The target was the UPF0146 protein MBBAR_28c00550 from Methanobrevibacter.

Target sequence: MWNDFGEYIVSYCNNISDKFEDSNCKIIEIAIGKFFGVSKYLLNCSNCSNINFIATDISPSNKNILFDDVRNPNMDIYHGADLIYSIRPPQEIQPYIENISSEVGADLIIKPLFNEDLNLKLKMRLVNFKKAIFYESKGIQDIKTKY

Starting minibinder sequence: QEESEEEFLQRFIAYRQEYKRRMAQGESHEEAAEVLKSQFTFEEYRRGRIRFLQRMERREREEARRRRQ

In silico complex, binder last:
């Protein structure tokens, strides 16, 4: 499941790099905690050497993780981000993660705890990619078309 | 006078490439942003990214249709 989730993100980055014709897709994992299964997958992928990956947490467990409190964020961290994702974020911080992604225009992926309801205002799409299940929203607001 | 849509998107791409180049070379997010943010606010960057991606999606559809020939 985690390799499938990482594979989805790599595919996202390749698609973004193709569209911008540049070599850098900026990906941020918020509230990484101590689970590095996805980040290691991204950093070890031979076809995605151009991923600019940043991890943040309010209590960084090592020197490769940036300190940031999403309730009072340093928005310079998130500027230019293409994708922001968070794995099992506490419901109470989900609105702050959403606000960060909305302000910088990044796409957002939230992978909640099993059967946990989201605490977000954005319209989220449920994605089933192989064995990975998560919610995704484009950073832009979809223009409603009435029919 | 003003900046056409094409000129805006070209300026956005140049900014994005330079910003991301600095980040890839090890500048901190604050260092890279400080040098470049006089060119683009967060909102201007957000708008540029959206409009560029929408344009690219249209181009890809058109190109894919032609390649099926």
């Amino acid at each position: 499941m985690w390799n499938d989730f990482g594979e989805y993100i790599v595919s996202y980055c390749n698609n973004i790099s193709d569209k911008f014709e540049d070599s850098n897709c900026k990906i941020i994992e918020i509230a990484i905690g101590k689970f590095f299964g996805v980040s290691k997958y991204l950093l070890n992928c031979s076809n995605c050497s151009n991923i600019n990956f940043i991890a943040t947490d309010i209590s960084p467990s090592n020197k490769n993780i940036l300190f940031d409190d999403v309730r009072n964020p340093n928005m310079d961290i998130y500027h230019g981000a293409d994708l922001i994702y968070s794995i099992r974020p506490p419901q109470e911080i989900q609105p702050y993660i959403e606000n960060i992604s909305s302000e910088v225009g990044a796409d957002l992926i939230i992978k909640p705890l099993f059967n946990e309801d989201l605490n977000l205002k954005l319209k989220m799409r449920l994605v089933n990619f192989k064995k990975a299940i998560f919610y995704e929203s484009k950073g832009i607001q979809d223009i409603k078309t009435k029919y | 006078q003003e900046e056409s849509e094409e000129e805006f998107l070209q300026r956005f791409i140049a900014y994005r490439q330079e910003y991301k180049r600095r980040m890839a070379q090890g500048e901190s997010h604050e260092e890279a942003a400080e040098v470049l943010k006089s060119q683009f606010t967060f909102e201007e960057y957000r708008r540029g990214r959206i409009r560029f991606l929408q344009r690219m999606e249209r181009r890809e559809r058109e190109e894919a249709r032609r390649r099926r020939q």

All structures and changes in binding were predicted computationally, and none was measured.

With Phe52Leu in place, the binder was predicted to bind about as well as the starting design, which remained the incumbent, or best design so far. Binder Phe52, in helix 3, rested against target Phe20, and leucine kept that contact, suggesting that an aromatic ring was not essential here. Elsewhere, some contacts formed and others lapsed, including the salt bridge from binder Lys20 to target Asp82.

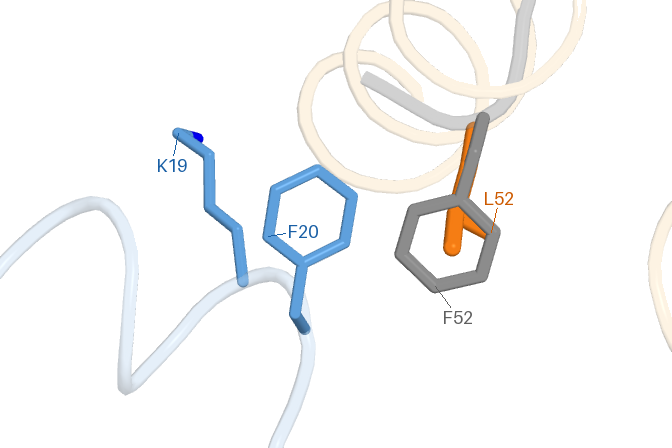
Phe52Leu beside target Lys19 and Phe20, with the old side chain in gray, the new one in orange and target residues in blue. Each close-up shows one of several predicted models, with close polar atoms joined by dashes; only those that persist from model to model count as bonds in the text.

For Phe12Leu + Arg16Ser, the predicted result was a large loss of binding relative to the incumbent. Both helix 1 residues had packed against target Phe20, and Arg16 had also formed salt bridges with target Asp22 and Asp82. The variant could not be placed reliably on the target. Smaller side chains would cover less of the ring, and serine has no charge to offer the carboxylates, but the two effects could not be separated.

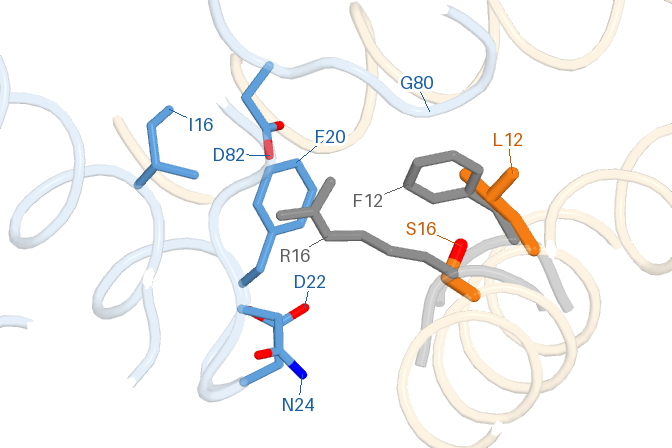
Phe12Leu + Arg16Ser laid onto the earlier design's pose, near target Phe20, Asp22 and Asp82.

The computed interface for Arg16Phe was likely far worse than that of the incumbent, and no dependable pose emerged. Phenylalanine could in principle have preserved the packing against target Phe20, but not the salt bridges to Asp22 and Asp82. Bulk alone therefore seemed insufficient at this helix 1 position.

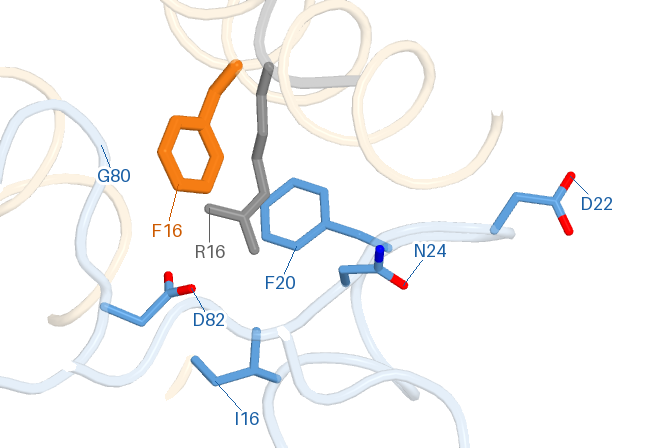
Arg16Phe with target Phe20, Asp22, Asn24 and Asp82.

Arg49Glu was modelled as probably binding far more loosely than the incumbent. From helix 3, binder Arg49 had hydrogen-bonded to target Tyr12 and the backbones of Asp82 and Gly105, while pairing with the charges of Asp82 and Asp107. The variant's placement was uncertain, but glutamate cannot donate those hydrogen bonds and would presumably be repelled by both aspartates.

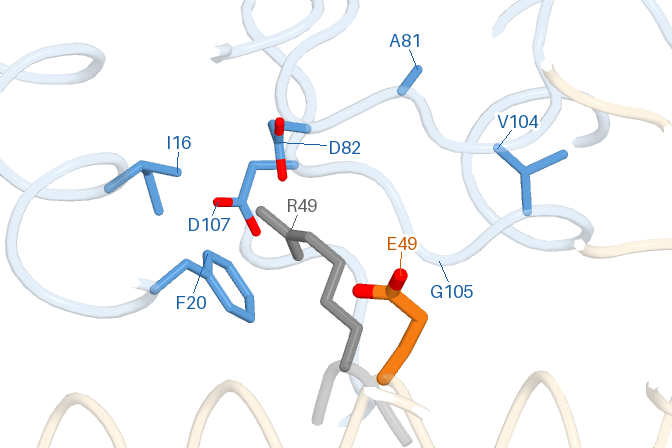
Arg49Glu superimposed on the earlier pose, with target Asp82, Gly105 and Asp107.

Carrying Gln17Leu + Arg46Met, the binder was expected to bind far worse, and its position on the target was unresolved. Gln17, in helix 1, had made no persistent contact, whereas Arg46, in helix 3, had lain along target Glu103, Val104 and Gly105 and hydrogen-bonded to the backbone of Ser102. Losing the polar end of arginine was the readier explanation, although neither mutation was tried alone.

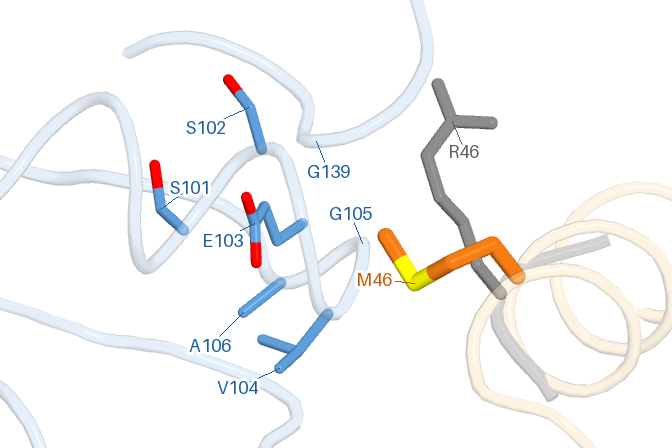
Arg46Met laid onto the earlier pose, beside target Ser102, Glu103, Val104 and Gly105.

When binding was computed for Tyr45Arg, the result was a large loss. The helix 3 tyrosine had sat against target His79 and Gly80, and no trustworthy pose was found for its replacement. A flat ring may suit the surface of a histidine and a glycine better than a flexible, charged chain does.

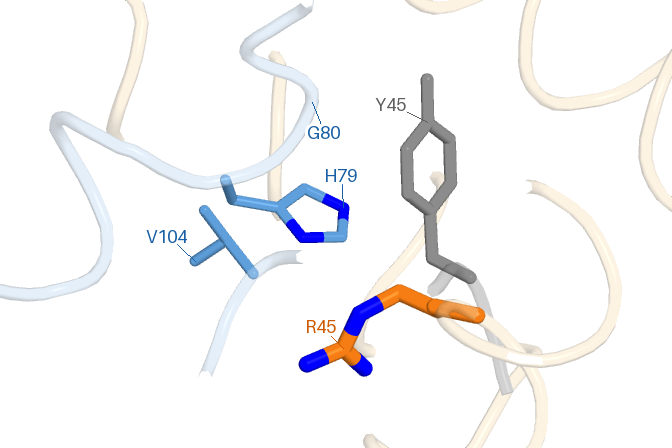
Tyr45Arg overlaid on the earlier pose, with target His79, Gly80 and Val104.

For Arg16Glu + Phe42Tyr, the modelled interface was likely far poorer than the incumbent's, with no well-defined arrangement of the chains. The first mutation put a negative charge where helix 1 had paired with target Asp22 and Asp82. The second added a hydroxyl to a helix 3 ring that had contacted target Met75 and His79. Repulsion was a plausible cause, and the effect of the tyrosine remained unknown.

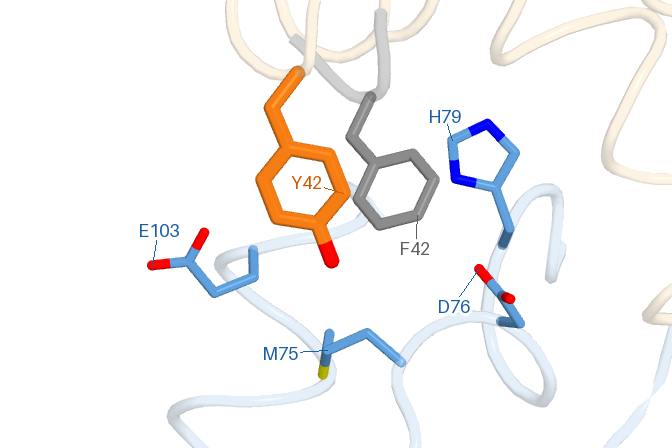
Phe42Tyr with target Met75, Asp76, His79 and Glu103.

Lys20Leu + Arg49Leu was predicted to be a far looser binder than the incumbent. Lys20, in helix 1, had packed against target Asn24 and hydrogen-bonded to its backbone, and both Lys20 and Arg49 had formed salt bridges to target Asp82. The variant yielded no reliable pose. Leucine could replace none of the polar interactions, which suggested that hydrophobic packing was a poor substitute at this acidic patch.

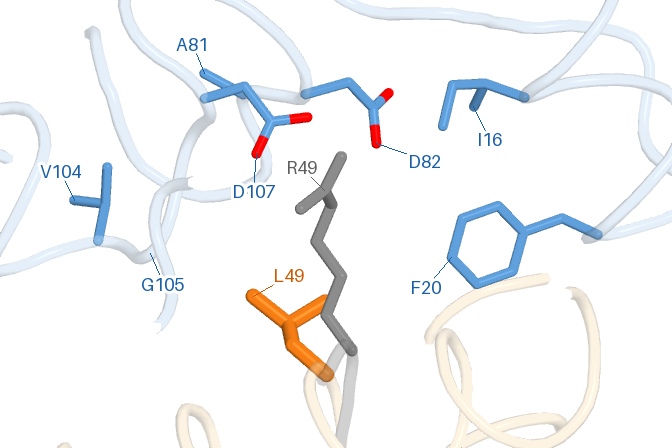
Arg49Leu laid onto the earlier pose, near target Phe20, Asp82, Gly105 and Asp107.

With Arg16Met + Glu60Asp, the binder plausibly bound worse, according to the prediction. Methionine preserved the contact with target Phe20 but gave up the salt bridges to Asp22 and Asp82. In helix 3, Asp60 formed a salt bridge with target Lys19, which Glu60 had only grazed. Binder Tyr19 and Lys20 also gained packing against target Gly80 and Ser23, respectively. These additions apparently failed to make up for the missing charge at position 16.

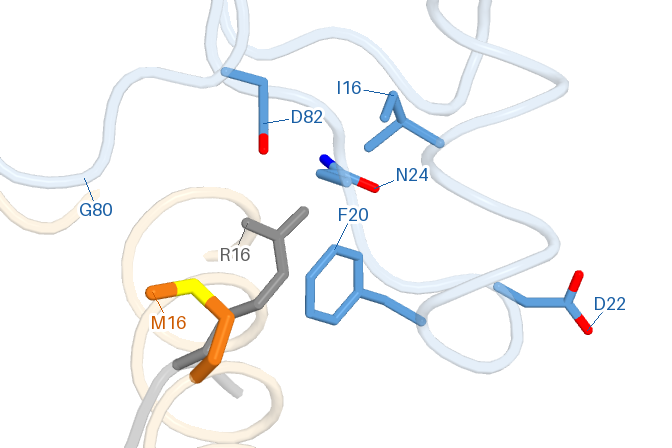
Arg16Met with target Phe20, Asp22 and Asp82.

The predicted result for Arg46Tyr was a large loss of binding, and the complex was left ill-defined. A rigid ring may have been unable to follow target Glu103 to Gly105 and reach the Ser102 backbone as arginine had. Together with the earlier methionine design, this pointed to a preference for a long, positively charged hydrogen-bond donor at binder position 46.

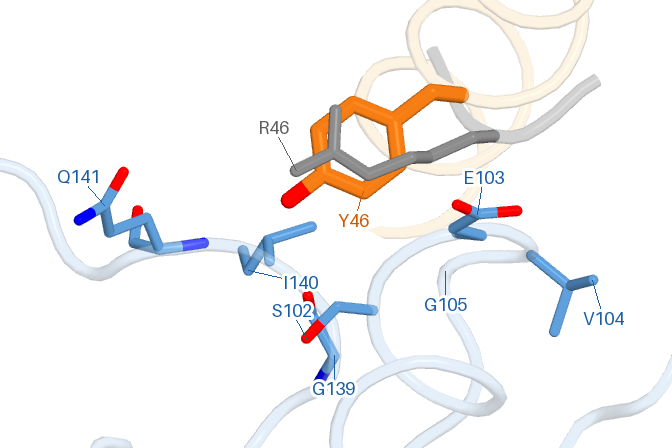
Arg46Tyr superimposed on the earlier pose, with target Ser102 to Gly105 and Ile140.

The computed interface for Tyr45Asn was likely worse than the incumbent's. Asparagine still touched target His79 but no longer reached Gly80. Helix 1 also rearranged its contacts: binder Lys20 engaged target Ser23 and lost its salt bridge to Asp82, while binder Tyr19 lost its hydrogen bond to the target His79 backbone. As both a shorter and a longer polar residue had fared worse, the ring at position 45 appeared to matter.

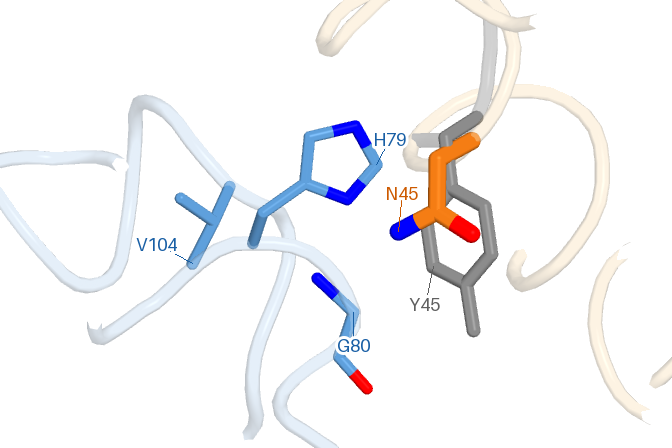
Tyr45Asn beside target His79, Gly80 and Val104.

His29Tyr was modelled as probably binding more tightly, and this design became the incumbent. In helix 2, histidine had contacted only target Ile77, whereas tyrosine also reached Leu66 and Asp76. The larger ring presumably covered more of the nonpolar surface offered by the leucine and isoleucine. The mutation was carried forward.

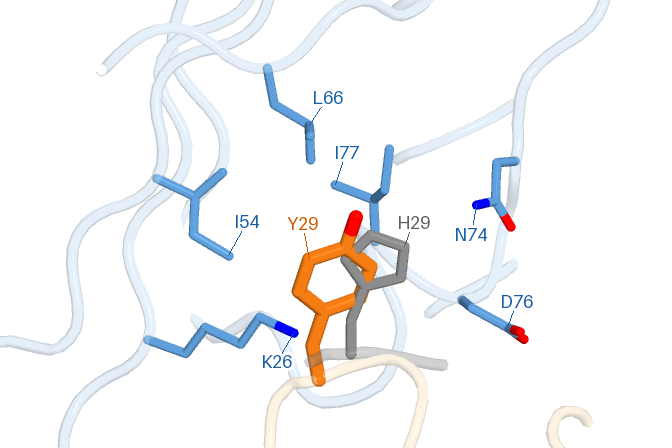
His29Tyr with target Leu66, Asp76 and Ile77.

With Glu60Arg added, the binder was expected to bind worse than the new incumbent. There, Glu60 in helix 3 formed a salt bridge with target Lys19. Arginine made no lasting contact, consistent with an attractive pair having become two like charges. Binder Arg46 also lost its packing against target Glu103.

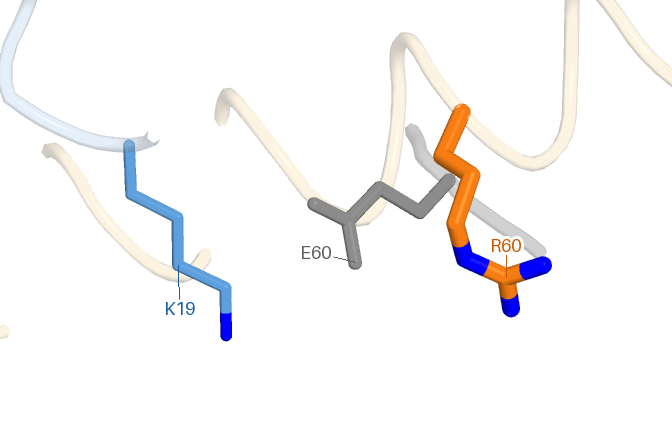
Glu60Arg and target Lys19.

Binding computed for Tyr29Arg showed a loss relative to the incumbent. Arginine left target Leu66, Asp76 and Ile77 and lay against Ile54 instead. Binder Ile50 and Leu53 picked up contacts with target Gly139 and Ile16, respectively, while binder Arg46 again parted from target Glu103. Of the three residues tried at position 29, tyrosine seemed best shaped to span the largely hydrophobic patch.

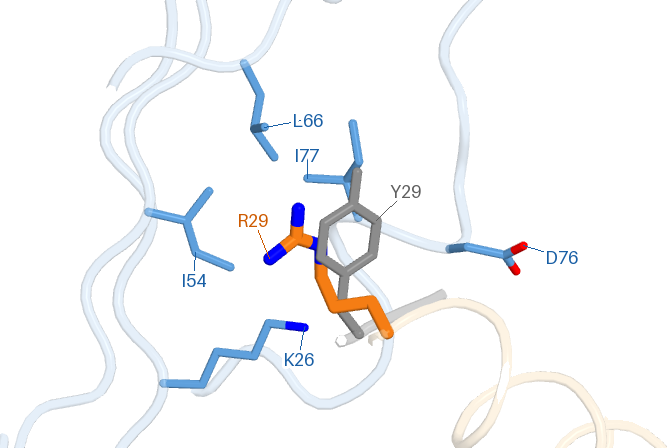
Tyr29Arg with target Ile54, Leu66, Asp76 and Ile77.

For Lys20Glu + Phe42Trp, the predicted interface was likely far worse, and the binder could not be positioned with confidence. In the incumbent, Lys20 lay against target Asp22 and Asn24 and hydrogen-bonded to the latter's backbone, while binder Phe42 met target Met75 and His79. Glutamate may have been repelled by Asp22, tryptophan may have been too large, or both may have contributed.

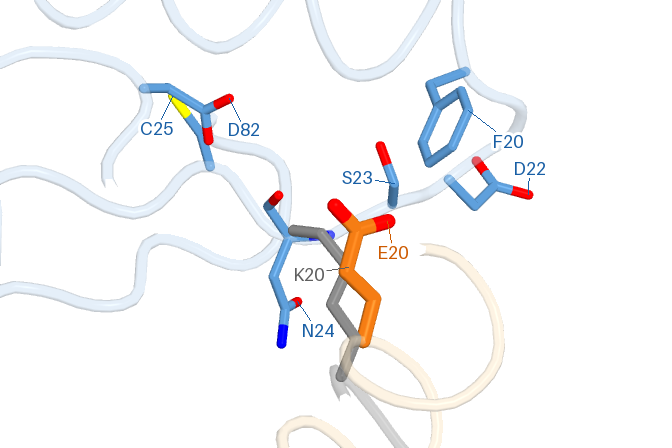
Lys20Glu with target Asp22, Ser23, Asn24 and Asp82.

Met23Leu + Ile50Asp was predicted to bind more tightly than the incumbent and replaced it, so both mutations were kept. In helix 1, leucine packed against target Asn52, which methionine had scarcely reached. In helix 3, aspartate gave up the contact of isoleucine with target Ile140 and found no steady partner. Other helix 3 residues gained interactions: Phe42 with target Val104, Arg46 with the target Glu103 backbone through a hydrogen bond, and Arg49 with target Phe20. The helix may have settled more closely, but the gain could not be assigned to either mutation.

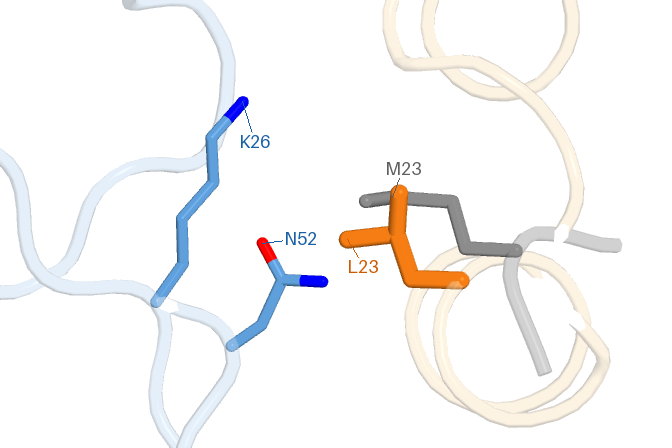
Met23Leu beside target Lys26 and Asn52.

With Arg16Glu alone introduced into this incumbent, the binder was predicted to bind far worse, and it adopted a different pose. Instead of meeting target Phe20, Asp22 and Asp82, residue 16 formed a salt bridge with target Arg88 and lay against Leu113 and Phe114. Charge reversal had probably made the original site unfavorable, and a new salt bridge elsewhere was no sign of improvement.

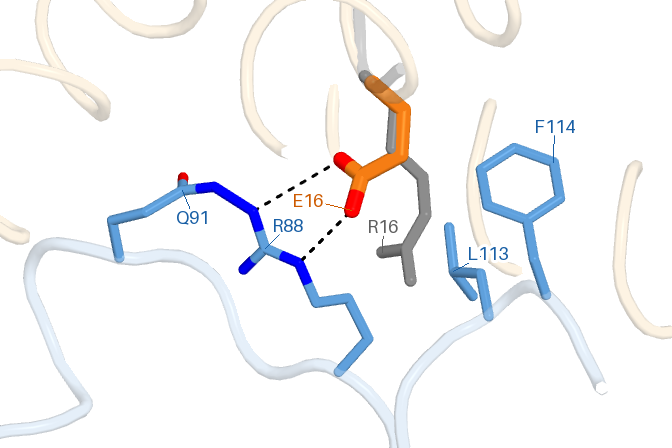
Arg16Glu with the old binder laid onto the new pose, near target Arg88, Leu113 and Phe114.

For Lys20Glu + Arg49Asp, the computed result was a large loss of binding, without a credible pose. Both original residues had formed salt bridges with target Asp82, and Arg49 had also paired with target Asp107 and supplied its network of hydrogen bonds. Two carboxylates would be expected to turn this attraction into repulsion, in keeping with the earlier result for Arg49Glu.

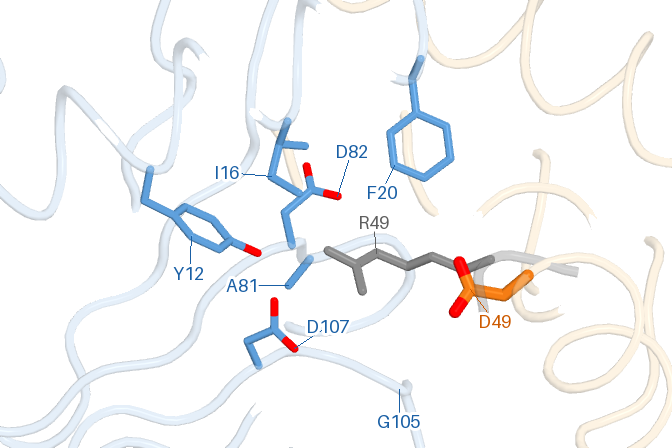
Arg49Asp laid onto the earlier pose, with target Tyr12, Asp82, Gly105 and Asp107.

The best design overall was His29Tyr + Met23Leu + Ile50Asp, which had a confidently modelled interface and was predicted to bind far better than the starting design.

Final sequence: QEESEEEFLQRFIAYRQEYKRRLAQGESYEEAAEVLKSQFTFEEYRRGRDRFLQRMERREREEARRRRQ

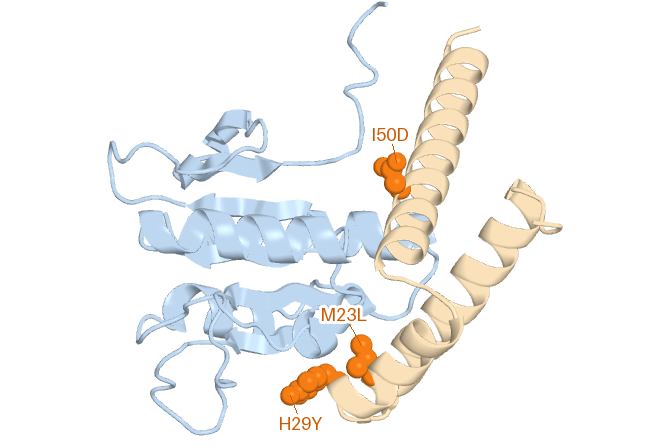
The whole final complex, with the target in pale blue, the binder in pale orange and the side chains that differ from the start as orange spheres.

Taken together, the predictions favored a binder that presented positive charge to target Asp22, Asp82 and Asp107. Arginine at binder positions 16 and 49 had the clearest support, while Lys20 joined the same network but was only ever changed alongside another residue. Arginine was also preferred at position 46, where it followed the target backbone. At position 60, opposite target Lys19, the preference was for an acidic side chain.

Around these polar contacts, the predictions favored tyrosine at binder position 45, against target His79 and Gly80, and at position 29, across target Leu66, Asp76 and Ile77. Target Phe20 was covered by the hydrophobic binder residues Phe12, Ile13, Phe52 and Leu53, with leucine tolerated at position 52. Binder Leu23 and Asp50 were supported only as a pair, and Phe42 was retained without having been tested alone. The changes to avoid, by these predictions, were acidic residues facing the target's aspartate cluster, neutral replacements for the interface arginines, a positive charge opposite target Lys19, and removal of the rings at binder positions 29 and 45.